The target was 2-C-methyl-D-erythritol 2,4-cyclodiphosphate synthase from Bifidobacterium longum subsp. infantis.

Target sequence: MGAAGVLIGQGFDAHRFAPAGSGRELWIAGLYWPVPDSCSEADAARYEGIEGDSDGDVAAHALIDALLAAARLGDIGSLFGVGADAHGAGRHGIDMLQEVVAHLASNGYTPASASVAIIGNRPKIGTRRAEAEAALSAAVGCPVSVTATTTDHMGFTGRGEGIAAIANALVEKI

Starting minibinder sequence: SRREDEERLDELAAKFGSDRPAVQLVYIMNPEPTDEEIEAAAEALRAEGHDEADIEEFAALLRRQRDRR

Backbone model:
Amino acid sequence: MGAAGVLIGQGFDAHRFAPAGSGRELWIAGLYWPVPDSCSEADAARYEGIEGDSDGDVAAHALIDALLAAARLGDIGSLFGVGADAHGAGRHGIDMLQEVVAHLASNGYTPASASVAIIGNRPKIGTRRAEAEAALSAAVGCPVSVTATTTDHMGFTGRGEGIAAIANALVEKI
Amino acid sequence: SRREDEERLDELAAKFGSDRPAVQLVYIMNPEPTDEEIEAAAEALRAEGHDEADIEEFAALLRRQRDRR
């Protein structure tokens, strides 16, 4: 058992943005980022969501993996499956997060604290940081801090190909 | 500094409203806005009655961030 009866886990997730015209909703950090009603087709491409079987919310996915790793209960793939027919297909990451927390509880664990860092050029998470922290904290049942940064035009995140997240979580055994 | 500019941009974006298309298309969803996009956003924010000093600061910070190497 870890110090003071807590266990730590880390999660990482990265996905590419969907091709322009795919019509995928952008969900990241537990929040929906809507396309404006009067948006041109060219401008709408800037709102294109993240590829994935689920909604592609890398922050939620990284948190899921961090929680599961801390409790030694596997990872998102082992719990939700992969592919179009998987349990996670078509779901929002924040709903999957809530399911993970219930899974932890049934195995004798409760989240104590978590953080997630989001790496990508868009959306600017900082403009809705308090809202993201509130949504993710409510879903996890403990304080979740959110930070965001870019990679200064380097790599797949800097080229705008995709978005990534790193999360850490502490859990306690009940 | 870059961090200070980002924090101020986030603050101004929130003050104007992060759900505003003018803010989203020039900043939140767009890491490299053109001068035309910046001016269009500034005009939209003026039409909505936002403070001119805030709008000018936002535009200047967007240009500085875009032009930084």

All structures and binding effects described here were predicted by computation, and none was measured.

## Step 1: Ser18 and Gln24

Two binder mutations were made: serine 18 to glycine and glutamine 24 to glutamate. Ser18 grazed the target's Thr127 and Arg128, while Gln24 hydrogen-bonded to and lay against its Tyr47. The pair was predicted to diminish binding sharply, and no reliable complex emerged. Glycine may have loosened its loop, or glutamate may have brought charge too near the target's Asp43. The starting design remained the template, the best design so far.

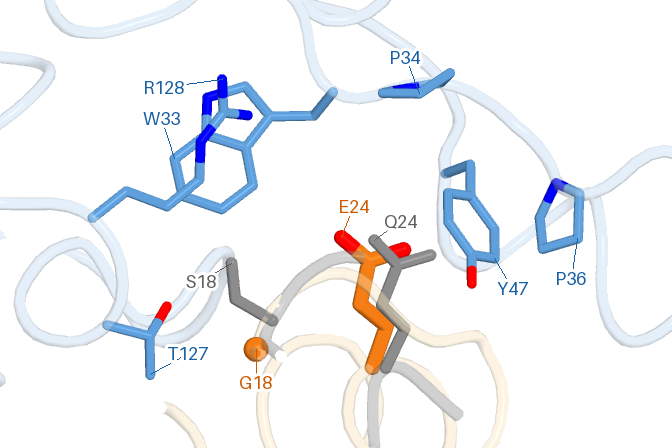
Glutamine 24 to glutamate and serine 18 to glycine, overlaid on the template's pose near target Tyr47, Thr127 and Arg128, with old side chains gray, new ones orange and target residues blue. The close-ups each come from a single predicted structure, whose polar contacts are dashed; the description keeps to bonds found in a majority of the models.

## Step 2: Arg2 and Tyr27

This step changed arginine 2 to aspartate and tyrosine 27 to phenylalanine. Arg2 formed a salt bridge with target Asp152, and Tyr27 rested on target Lys124 and Thr127. The variant was predicted to bind more weakly and was dropped. Phe27 kept both contacts, whereas Asp2 held none, making the charge reversal the likelier cause.

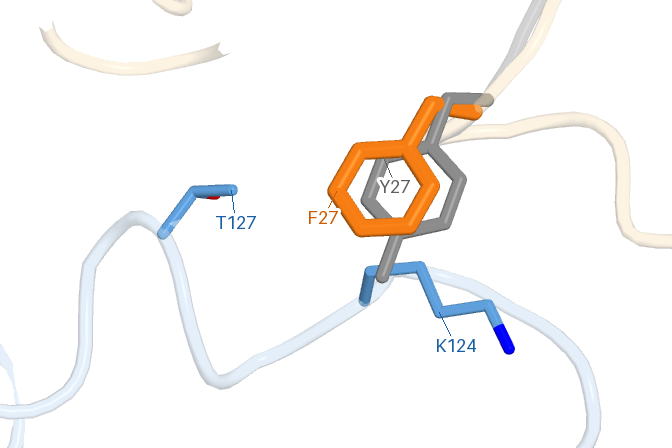
Tyrosine 27 to phenylalanine, beside target Lys124 and Thr127.

## Step 3: Asp10 and Ile28

Aspartate 10 to histidine was paired with isoleucine 28 to glutamate. Asp10 touched target Gly126 and Thr127; Ile28 nestled against target Trp33, Pro123, Lys124 and Thr127, with a backbone hydrogen bond to Lys124. Weaker binding was predicted, so the template stood. The binder shifted, and His10, Arg2 and Tyr27 lost their hold. Glu28 found a salt bridge with target Lys124 and a hydrogen bond with Asn121, which apparently could not replace the lost packing.

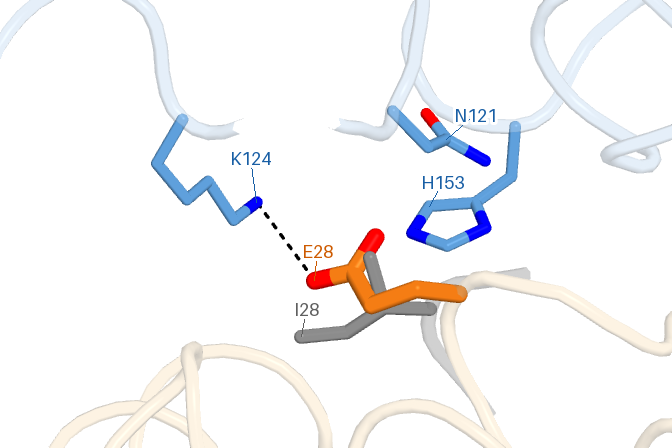
Isoleucine 28 to glutamate, with the old binder overlaid on the new pose near target Asn121, Lys124 and His153.

## Step 4: Ser18 and Leu25

Next came serine 18 to proline and leucine 25 to lysine. Ser18 lay at the interface's edge, and Leu25 packed against target Asp43 and Tyr47. These mutations were predicted to diminish binding and were discarded. Pro18 brushed target Thr127, Lys25 traded packing for a hydrogen bond to target Ser38, and Arg2's salt bridge disappeared. Position 25 may prefer a nonpolar side chain.

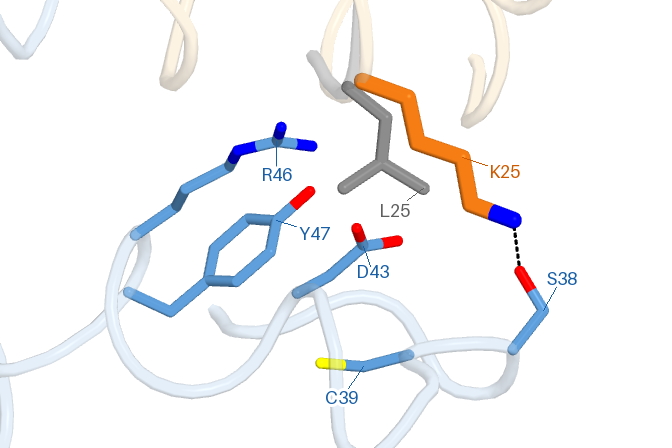
Leucine 25 to lysine, among target Ser38, Asp43 and Tyr47.

## Step 5: Arg2 and Ala13

The first helix received arginine 2 to histidine and alanine 13 to glutamate. Arg2 paired with target Asp152, while Ala13 only just reached target Thr127. The variant was predicted to bind far more weakly, had no dependable pose and was set aside. Histidine, shorter and mostly neutral, probably could not sustain the salt bridge, and glutamate may have crowded the target helix.

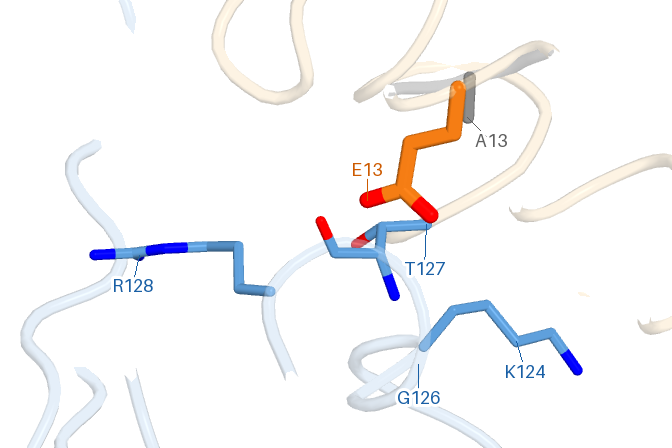
Alanine 13 to glutamate, overlaid on the template's pose near target Gly126, Thr127 and Arg128.

## Step 6: Ala13 and Met29

Here the mutations were alanine 13 to serine and methionine 29 to phenylalanine. Ala13 skimmed target Thr127; Met29 sat among target Leu26, Trp33, Arg46, Tyr47 and Pro123. Binding was predicted to diminish, leaving the template unchanged. Ser13 behaved like alanine, and Phe29 kept every partner but Arg46, yet Pro21, Gln24 and Leu25 each lost a contact. The rigid ring may have nudged the binder's second helix out of place.

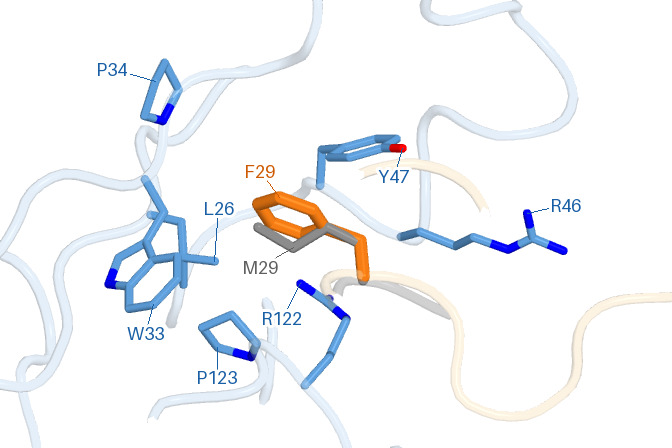
Methionine 29 to phenylalanine, among target Leu26, Trp33, Arg46, Tyr47 and Pro123.

## Step 7: Gln24 and Arg69

Glutamine 24 to valine accompanied arginine 69 to phenylalanine. Gln24 hydrogen-bonded to target Tyr47, whereas the terminal Arg69 had no lasting partner. Together they were predicted to boost binding, and the variant became the template. Val24 packed against target Pro36 and Phe69 against target His153. Leu25 moved onto target Pro36 and Cys39, although Met29 lost Trp33 and Arg46. Nonpolar packing at two separate patches plausibly outweighed the losses.

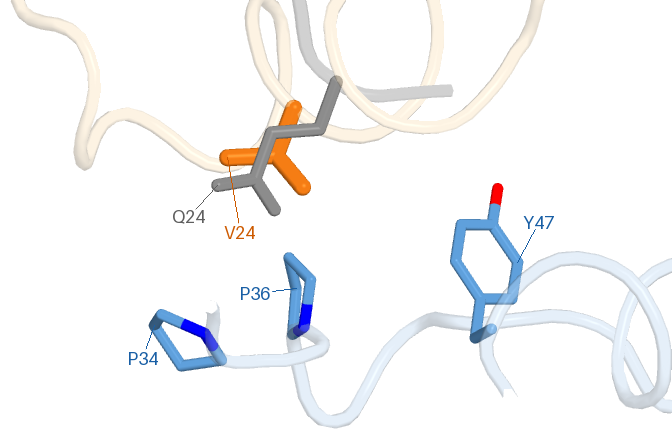
Glutamine 24 to valine, near target Pro34, Pro36 and Tyr47.

## Step 8: Asp10 and Ile28

This step combined aspartate 10 to serine with isoleucine 28 to leucine. Asp10 lay on target Gly126 and Thr127, and Ile28 against target Trp33, Pro123 and Thr127. Much weaker binding was predicted, and neither mutation was kept. No credible pose was found. Isoleucine's exact shape may matter, but Asp10 was also replaced, as in step 3, so the two effects could not be separated.

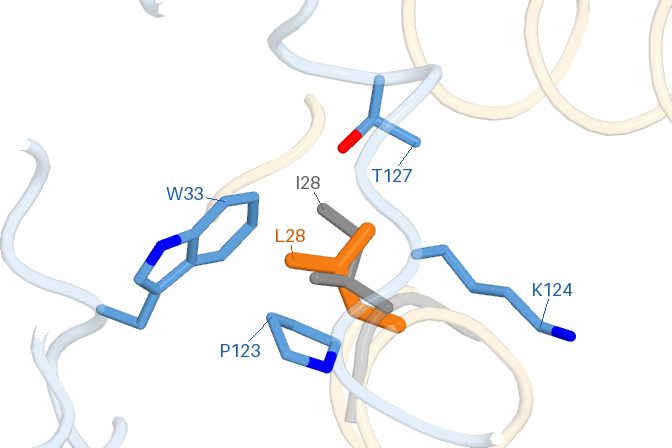
Isoleucine 28 to leucine, beside target Trp33, Pro123, Lys124 and Thr127.

## Step 9: Arg20 and Pro31

Two loop mutations followed: arginine 20 to asparagine and proline 31 to aspartate. Arg20 made no stable contact, and Pro31 leaned on target Asn121. The resulting design was predicted to bind more tightly and took over as the template. Asn20 stayed free, while Asp31 kept the packing and added hydrogen bonds to target Asn121 and His153. A carboxylate probably suited these hydrogen-bond donors, which proline's ring could not engage.

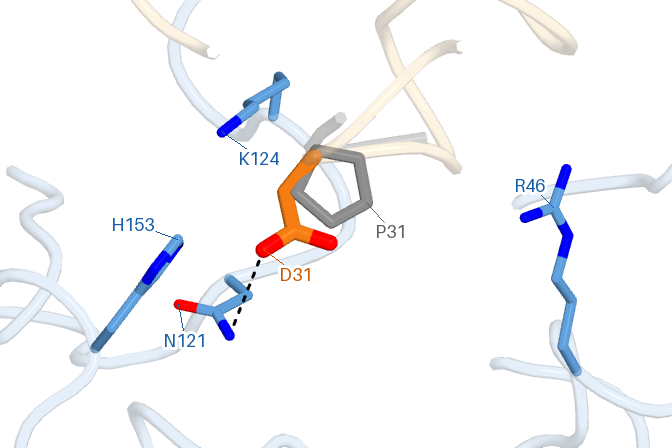
Proline 31 to aspartate, near target Asn121, Lys124 and His153.

## Step 10: Pro21 and Met29

The second helix received proline 21 to tryptophan and methionine 29 to isoleucine. Pro21 met target Pro36, and Met29 reached target Leu26, Tyr47 and Pro123. The pair was predicted to diminish binding greatly and was rejected. Trp21 spread across target Val35 and Pro36, but Ile29 touched only Tyr47, and Asp31 lost its bond to His153. Shorter, branched isoleucine probably lacked methionine's reach, though tryptophan's bulk may have contributed.

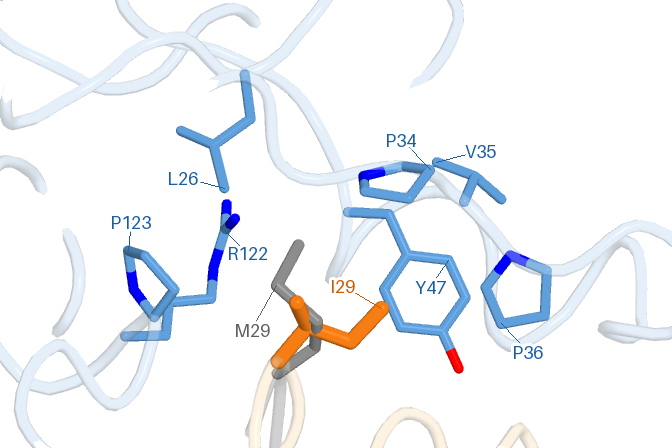
Methionine 29 to isoleucine, among target Leu26, Tyr47 and Pro123.

## Step 11: Glu6 and Phe69

Glutamate 6 to leucine was tested with phenylalanine 69 to lysine. Glu6 grazed target Thr150, while Phe69 covered target Asp152 and His153. The variant was predicted to bind more weakly, so the template was retained. Leu6 made no steady contact. Lys69 touched and hydrogen-bonded to target His153 but left Asp152, and the binder's Glu32 lost its own bond to His153. A flat ring seemed to suit this patch better than a flexible cation.

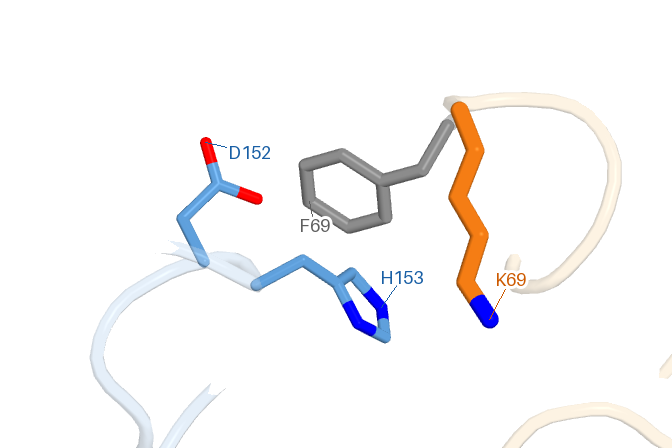
Phenylalanine 69 to lysine, beside target Asp152 and His153.

## Step 12: Ala13 and Val24

The mutations were alanine 13 to glycine and valine 24 to alanine. Ala13 brushed target Thr127, and Val24 rested on target Pro36. Predicted binding was essentially unchanged, and the template stayed. Gly13 still skimmed Thr127, Ala24 met target Tyr47, and Leu25 left target Pro36 and Cys39 for Asp43. The helix apparently had comparable ways to settle, so valine itself did not seem essential.

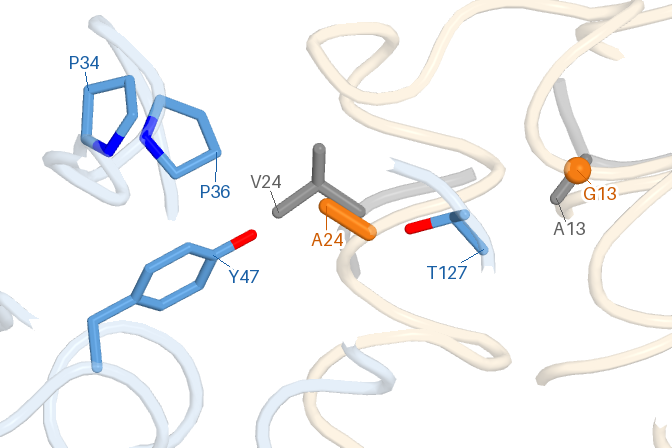
Valine 24 to alanine and alanine 13 to glycine, near target Pro36, Tyr47 and Thr127.

## Step 13: Arg2 and Asp31

This step introduced arginine 2 to tyrosine and aspartate 31 to tyrosine. Arg2 formed its salt bridge with target Asp152, and Asp31 hydrogen-bonded to target Asn121 and His153. The substitutions were predicted to diminish binding and were not adopted. Tyr2 found no stable partner, and Tyr31 merely lay against Asn121. Both sites lost polar interactions, so either could explain the result.

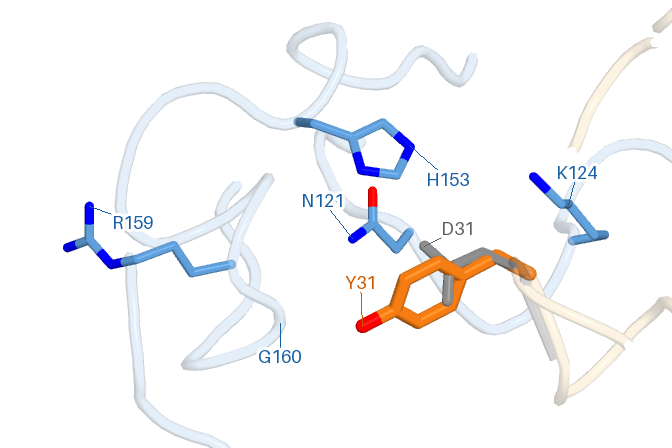
Aspartate 31 to tyrosine, near target Asn121, Lys124 and His153.

## Step 14: Pro21 and Leu25

Proline 21 to isoleucine was combined with leucine 25 to valine. Both original residues touched target Pro36, and Leu25 also reached Cys39. Tighter binding was predicted, making this variant the template. Ile21 and Val25 both packed on Pro36, while Val24 left it. Met29 gained target Arg122, Asn30 regained Arg46, and Asp31 exchanged its hydrogen bond to Asn121 for a salt bridge with Lys124. The branched pair may have seated the helix better, benefiting residues further along.

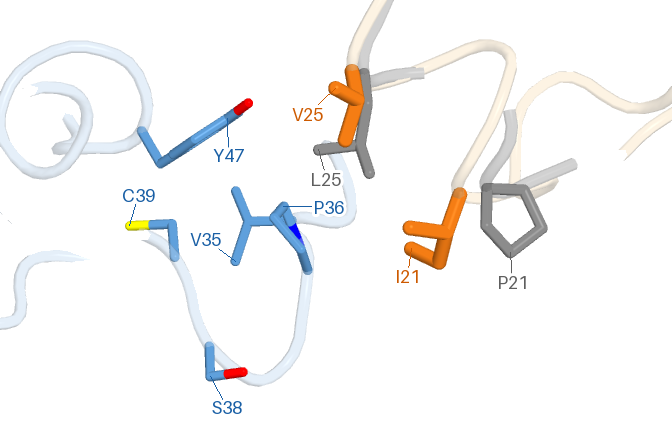
Leucine 25 to valine and proline 21 to isoleucine, near target Pro36, Cys39 and Tyr47.

## Step 15: Tyr27 and Glu37

Tyrosine 27 to methionine came with glutamate 37 to aspartate. Tyr27 lay across target Lys124 and Thr127; Glu37, in the third helix, formed a salt bridge with target Arg46 close to the like-charged Asp43. The design was predicted to bind much more weakly and was discarded. It yielded no trustworthy pose. Losing the ring, shortening the acid's reach to Arg46, or both may have been responsible.

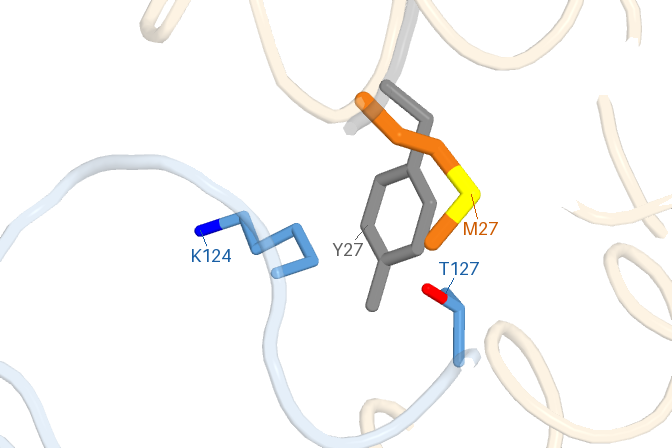
Tyrosine 27 to methionine, overlaid on the template's pose beside target Lys124 and Thr127.

## The final design and the target's preferences

The best design came from step 14 and carried Asn20, Ile21, Val24, Val25, Asp31 and Phe69. It was predicted to bind far more tightly than the starting design, with a confidently modelled interface.

Final sequence: SRREDEERLDELAAKFGSDNIAVVVVYIMNDEPTDEEIEAAAEALRAEGHDEADIEEFAALLRRQRDRF

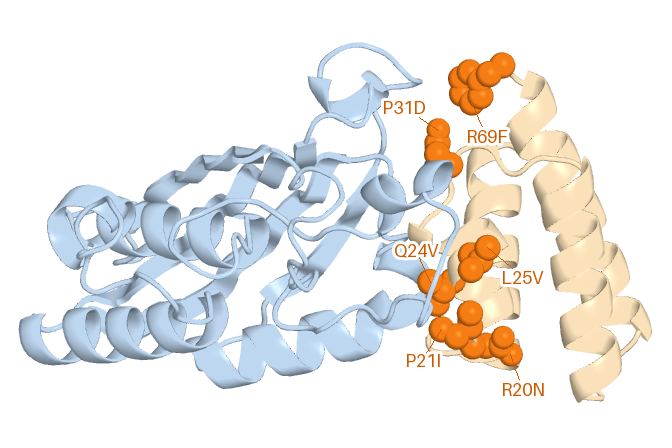
The final complex, with the target pale blue, the binder pale orange and side chains that differ from the start as orange spheres.

Because mutations came in pairs, individual preferences remain inferences. The predictions favored a nonpolar core on the binder's second helix: Ile28 against target Trp33, Pro123 and Thr127, with its backbone bonded to Lys124; long, flexible Met29 reaching Leu26, Tyr47 and Pro123; and an aromatic residue at 27 over Lys124 and Thr127. They also favored compact, branched side chains at 21 and 25 against target Pro36, and a small nonpolar one at 24.

Around this core, the favored designs paired Arg2 with target Asp152, Asp31 with Lys124 and His153, and Glu37 with Arg46. They kept Asp10 against target Gly126 and Thr127 and laid Phe69 over Asp152 and His153. The predictions argued against charges at 13, 24, 25 or 28, replacing Arg2 or Ser18, large rings at 21 or 31, and even conservative hydrophobic swaps at 28 and 29.